How does a small helical protein hold on to a surface that is oily in the middle and charged at the edges? That is the problem posed by this site on the delta subunit of ATP synthase from Alphaproteobacteria. Leucines, isoleucines and valines from a helix and neighbouring strands form a nonpolar patch, bordered by acidic and basic side chains. A partner has to cover the patch without stranding those charges away from water.

The target sequence is: MIQTSETAQRYARALFELAQDKGDLATIHKDFRAFAALIKTSADLRKLLDSPAFSRDVKVSALAEIAKKAGYSPLFGKFLGTMATNGRANDILGAEFAFDQFYAKQRGVQRAIVRTAKEMTGAEKSRIESLLARVVGGDVELTSEVDPSLIGGIQLRLGSKLVDASVAKKLERMNTVMKGA

The starting binder, a 72-residue miniprotein, is: MSEEEKRELIRRFRAFFPGTTEEELLERQRRVFGLADDEEVYRFIKAQAGYSPIGFGLLAIVLALMEERENQ

The binder's fourth helix lays L58, I61, V62, L65 and M66 across the patch, while its E68 and R69 form salt bridges with target R127 and E124. Binder F33, G34, F44 and Q48 meet the target between V163 and R173.

Every structure here, and every call on whether a mutation helps, hurts or changes nothing, comes from computation rather than measurement. Each candidate is built from and compared with the template, meaning the best design so far.

## Candidate 1: G34E

When G34E is introduced, the predicted complex is far weaker. In the template, this loop glycine makes a backbone hydrogen bond to target K170, whereas the variant cannot be placed on the target reliably. Glutamate looks like a natural partner for lysine, but glycine allows backbone angles and close approaches that other residues do not. The loop may depend on that freedom. The template is unchanged.

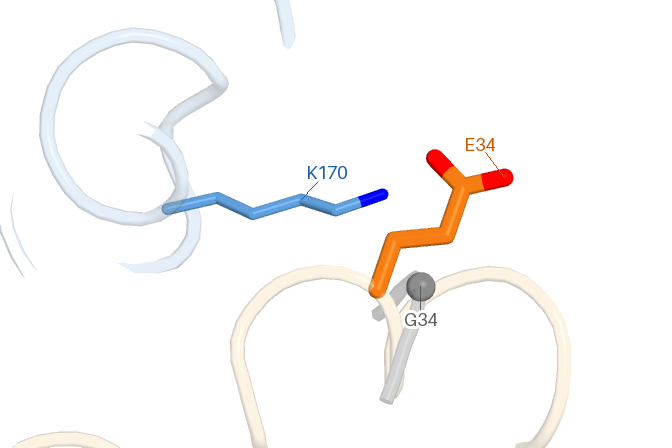
G34E near target K170, laid onto the template's pose, with the old side chain gray, the new one orange and target residues blue. Each close-up shows one of several predicted models, with close polar atoms joined by dashes; the text counts only contacts that most of the models share.

## Candidate 2: Q48N

Q48N is probably a neutral change for computed binding. In the binder's third helix, Q48 rests against target V163 and hydrogen bonds to the backbone of D164. Asparagine keeps both interactions, suggesting that the amide can do its job on a slightly shorter stalk. With no gain, the template keeps Q48.

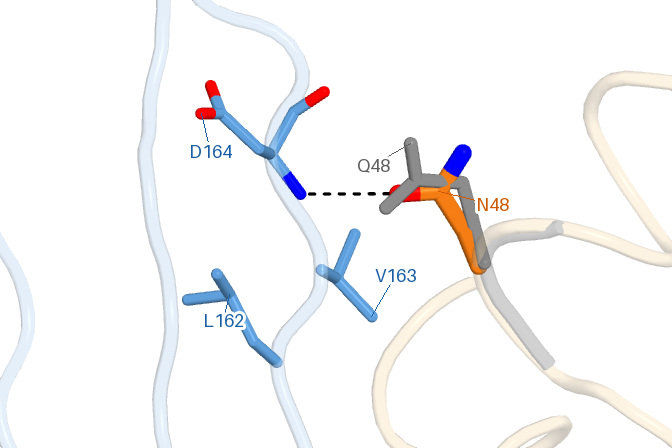
Q48N beside target L162, V163 and D164.

## Candidate 3: Q48H

The Q48H variant's predicted affinity decreases. No dependable binding arrangement emerges, so the fate of the V163 and D164 contacts is unknown. Histidine can form hydrogen bonds, but its rigid ring may not reach the target backbone at the angle that either amide manages. Q48 stays.

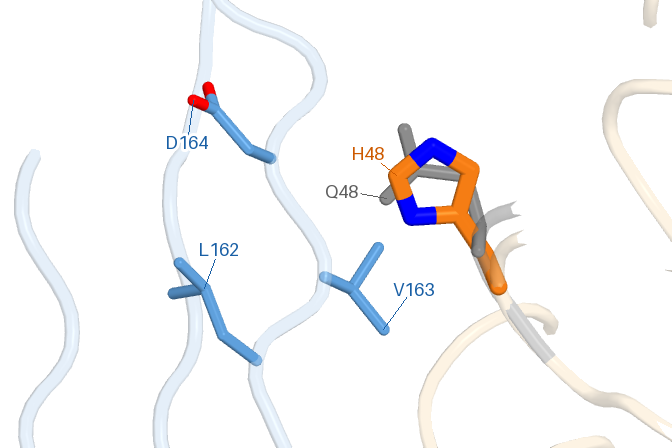
Q48H with target L162, V163 and D164.

## Candidate 4: I54T and A64L

For I54T with A64L, the computed verdict is an improved binder. Both positions lie in the fourth helix. I54 only grazes target V135, L158 and K161, while T54 settles against K161. A smaller, partly polar residue plausibly suits this charged border.

Position 64 makes no lasting target contact as alanine or leucine, so any contribution is presumably indirect. Neither mutation is tested alone, and the pair enters the template together.

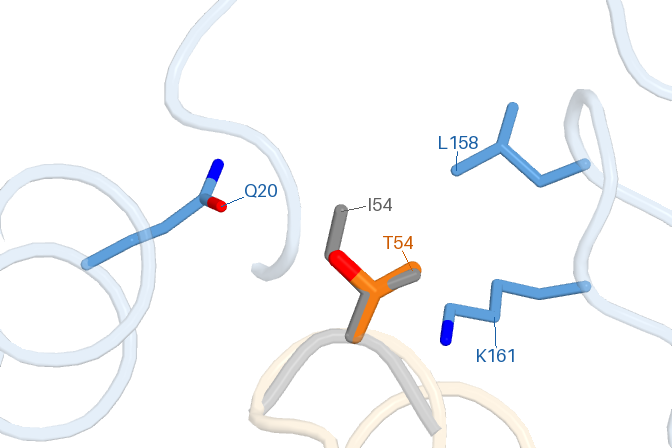
I54T near target Q20, L158 and K161, with the old binder laid onto the new pose.

## Candidate 5: G34A and I61E

Combining G34A and I61E greatly weakens predicted affinity. The template's G34 bonds to target K170, and its I61 nestles among L131, L132 and L156; the variant has no trustworthy docked structure. Burying a carboxylate among leucines is costly, and even alanine might constrain the loop. Either could be responsible, and both are discarded.

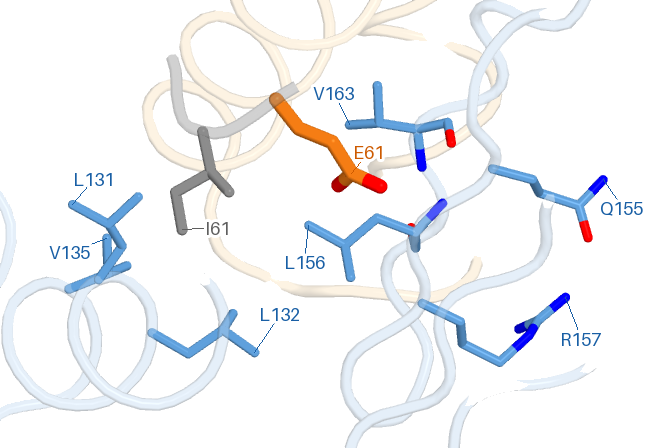
I61E near target L131, L132 and L156, laid onto the template's pose.

## Candidate 6: F33G and L58W

With F33G and L58W, the modelled complex is much weaker. F33, in the binder's second helix, normally covers target A165, while L58 fits among L156, L158, K161 and V163. The variant's position is uncertain. Glycine removes an aromatic surface and tends to destabilize helices, and tryptophan may overfill the space at 58, but these effects cannot be separated. The template stands.

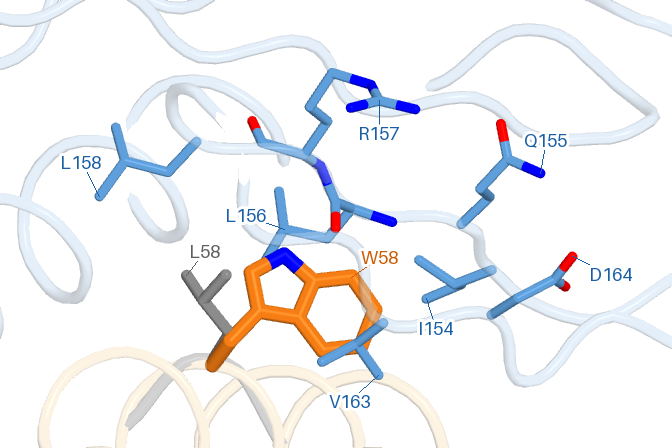
L58W among target L156, L158 and V163, laid onto the template's pose.

## Candidate 7: G34E

G34E, now alongside T54 and L64, is probably a far worse binder by computation. Again, a design with a backbone bond to target K170 gives way to one with no convincing placement. The changes in the fourth helix do not appear to make the loop more tolerant, and glycine is retained.

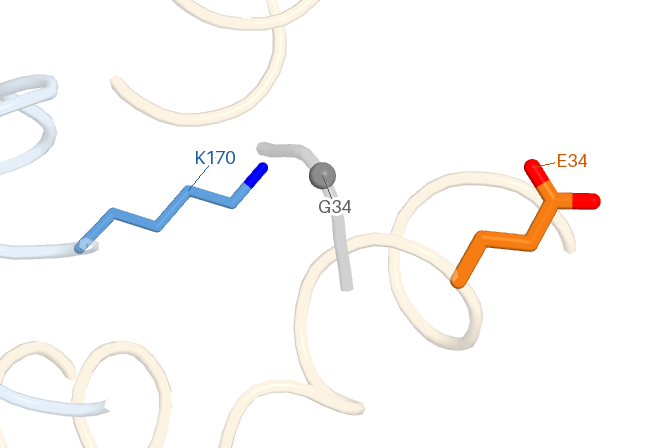
G34E and target K170, with the variant laid onto the template's pose.

## Candidate 8: L58W and E68Y

The expected affinity of the L58W and E68Y variant falls sharply. The template's L58 lies on the target strands and its E68 pairs with R127, but no reliable complex is found for the variant. Tyrosine cannot reproduce the salt bridge, and tryptophan may again crowd the strands. Two poor results cast suspicion on W58, although it has a companion mutation each time. Neither change is kept.

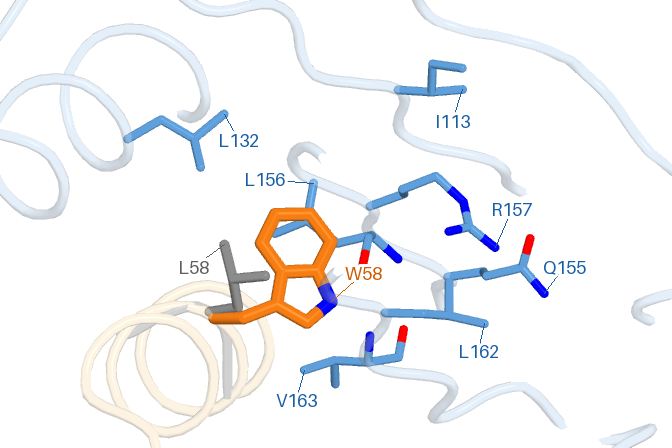
L58W near target L156, R157 and V163, laid onto the template's pose.

## Candidate 9: M66F and R69K

The predicted verdict on M66F with R69K is a severely impaired binder. In the template, M66 packs against target G153, I154 and A165, and R69 pairs with E124. The variant has no well-defined bound position. Although both swaps look conservative, phenylalanine is less pliable than methionine, and lysine lacks arginine's broad hydrogen-bonding head. Which matters more is unresolved, and the template keeps M66 and R69.

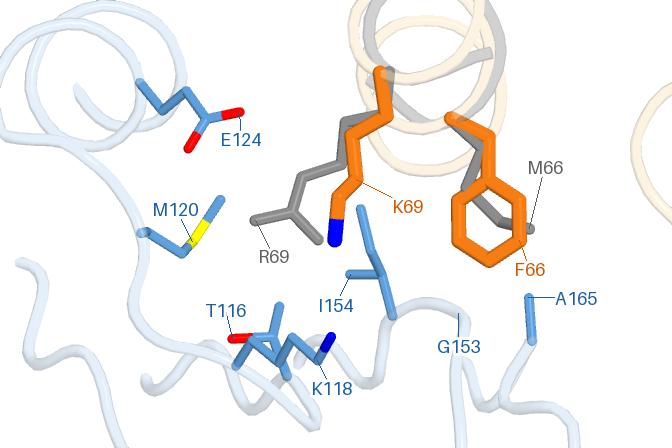
M66F and R69K near target E124, G153, I154 and A165, laid onto the template's pose.

## Candidate 10: L65Y

L65Y improves predicted affinity for the target. Leucine at this position in the fourth helix touches target I128 and I154; tyrosine keeps both and extends to M120 and E124. The ring probably covers more nonpolar surface, with a hydroxyl suited to the polar border.

Elsewhere, binder I61 gains contact with target I128, while T54 loses its contact with K161. Because this is a single mutation, the net gain belongs to Y65, which joins the template.

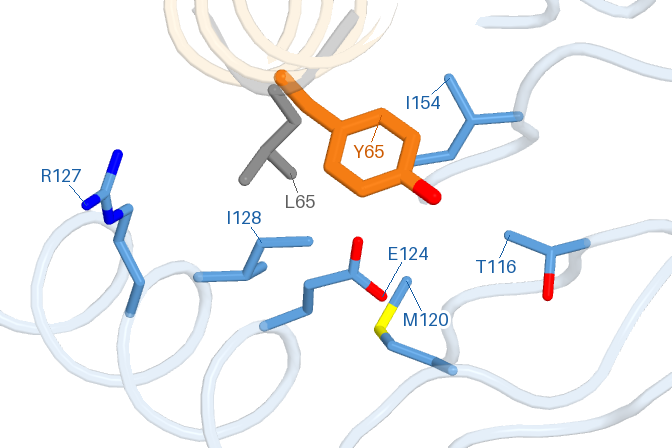
L65Y with target M120, E124, I128 and I154.

## Candidate 11: G34E

When G34E is added to the Y65 template, the computed complex is far weaker. Here G34 only brushes target K170, yet the variant still cannot be docked with confidence. Loss of the original hydrogen bond is therefore an unlikely full explanation, and loop shape or lack of room seems more plausible. G34 remains.

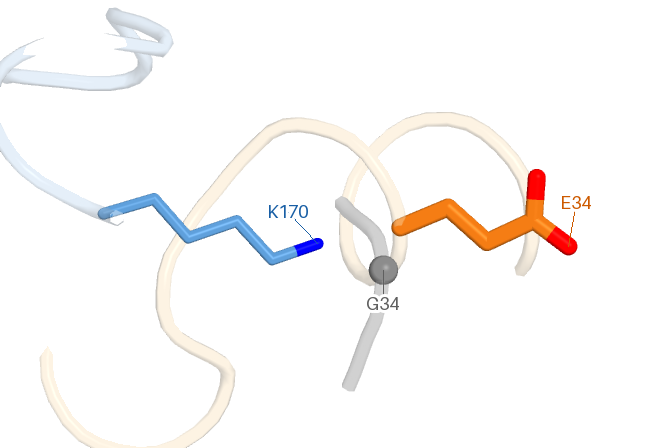
G34E close to target K170.

## Candidate 12: I61M

I61M is predicted to give a much worse binder. I61 sits in the heart of the patch against target I128, L131, L132 and L156, and with methionine no credible bound structure results. Both side chains are hydrophobic, so oiliness alone seems insufficient. The compact, branched isoleucine may fit in a way that a long, flexible chain cannot. It stays in the template.

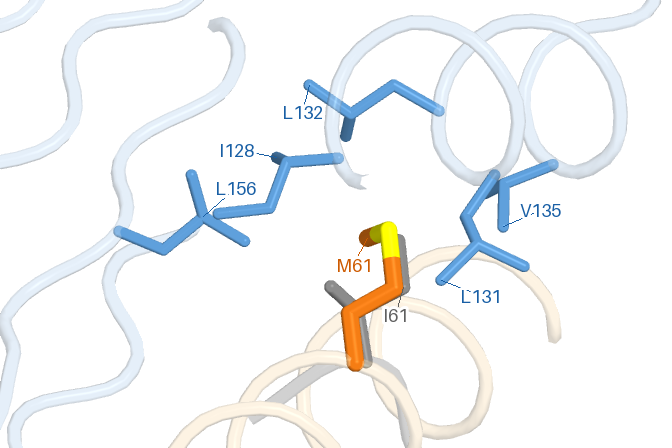
I61M among target I128, L131, L132 and L156.

## Candidate 13: P53N and L58M

Predicted affinity increases for the variant carrying P53N and L58M. M58 preserves leucine's contacts with target L156, L158, K161 and V163 and adds R157, perhaps because an unbranched chain can follow the strand surface. P53 has no persistent target contact, and N53 just skims V135, so its effect may be on the start of the helix.

Binder T54 also regains target K161, while L59 loses V163. The credit cannot be divided between the mutations, and both pass into the template.

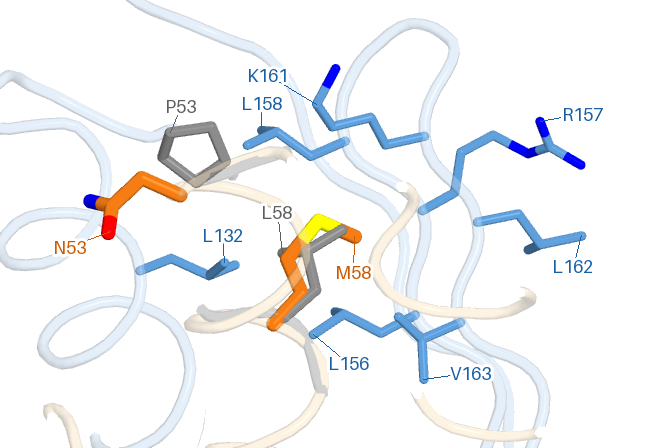
L58M and P53N, with target L156, R157, L158, K161 and V163.

## Candidate 14: I61A and M66A

For I61A with M66A, the modelled verdict is a heavily impaired binder. A61 keeps only faint contact with target I128 and L131, giving up L132 and L156. A66 no longer holds I154 or A165. The binder shifts on the target, and its T54 leaves K161. Methyl groups appear too small to cover this patch, though the cost of each truncation is unknown. Both are rejected.

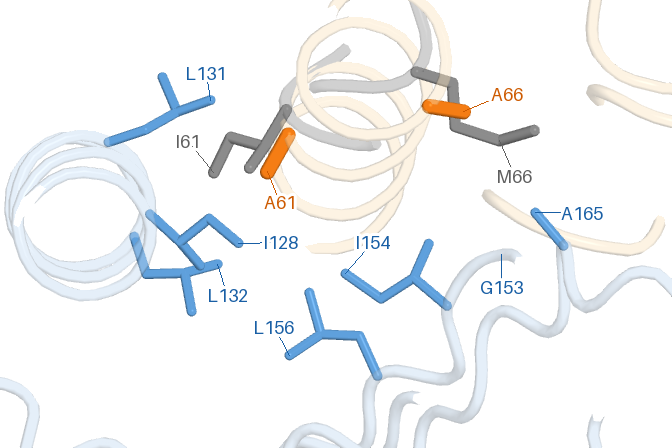
I61A and M66A facing target I128, L131, L132, I154, L156 and A165.

## Candidate 15: F33L and G55S

F33L together with G55S weakens expected affinity. In this template, F33 packs against target A165 and makes a backbone hydrogen bond to R173. L33 loses that bond and merely grazes A165 and K170. Position 55, in the fourth helix, lightly touches K161 and V163 as either glycine or serine.

Binder F44 gains packing with target A165 and R173, and Q48 with D164, but Y65 loses I128. The visible losses point toward position 33, without excluding an effect of serine. The template is kept.

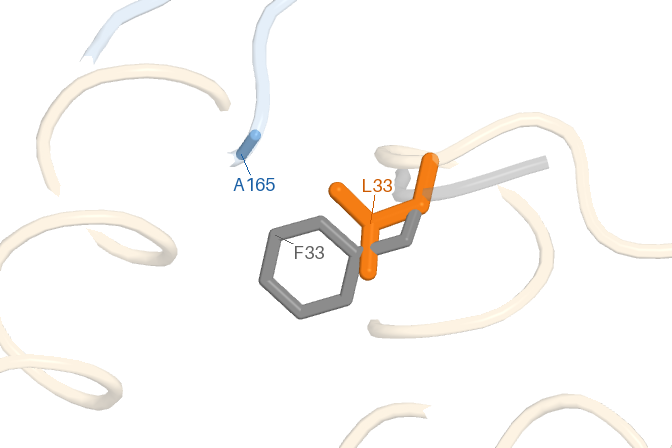
F33L next to target A165.

## What the target wants

The best design is candidate 13, which carries P53N, I54T, L58M, A64L and L65Y. It is predicted to bind far better than the starting design, with a confidently modelled interface.

Its sequence is: MSEEEKRELIRRFRAFFPGTTEEELLERQRRVFGLADDEEVYRFIKAQAGYSNTGFGMLAIVLLYMEERENQ

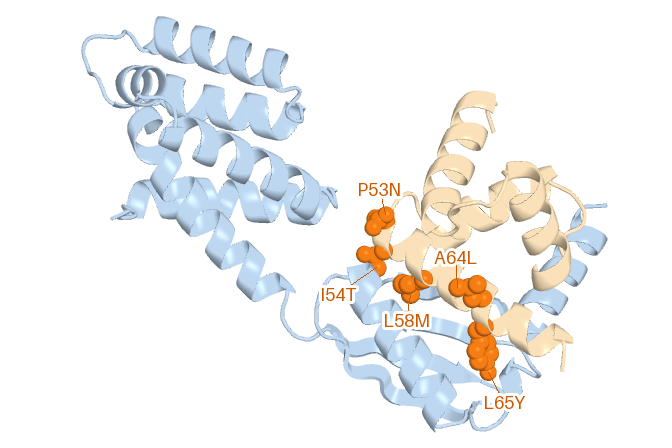
The final complex, with the target pale blue, the binder pale orange and side chains that differ from the start as orange spheres.

The predictions favor a fourth helix whose nonpolar side chains match the local shape of the target. That means branched I61 against target I128, L131, L132 and L156, with V62 and a flexible M58 on the strands and M66 over I154 and A165. The clearest single gain comes from an aromatic residue at 65 reaching toward target M120 and E124.

Around the border, the favored design places a small polar T54 by target K161 and keeps E68 and R69 paired with R127 and E124. It also retains an amide at 48 for the D164 backbone, phenylalanine at 33 over A165, and glycine at 34.

The predictions argue most directly against glutamate at 34, histidine at 48 and methionine at 61. On the weaker evidence of paired mutations, they also discourage tryptophan at 58, charge at 61, phenylalanine at 66, shrinking 33, 61 or 66, and altering the salt-bridging residues.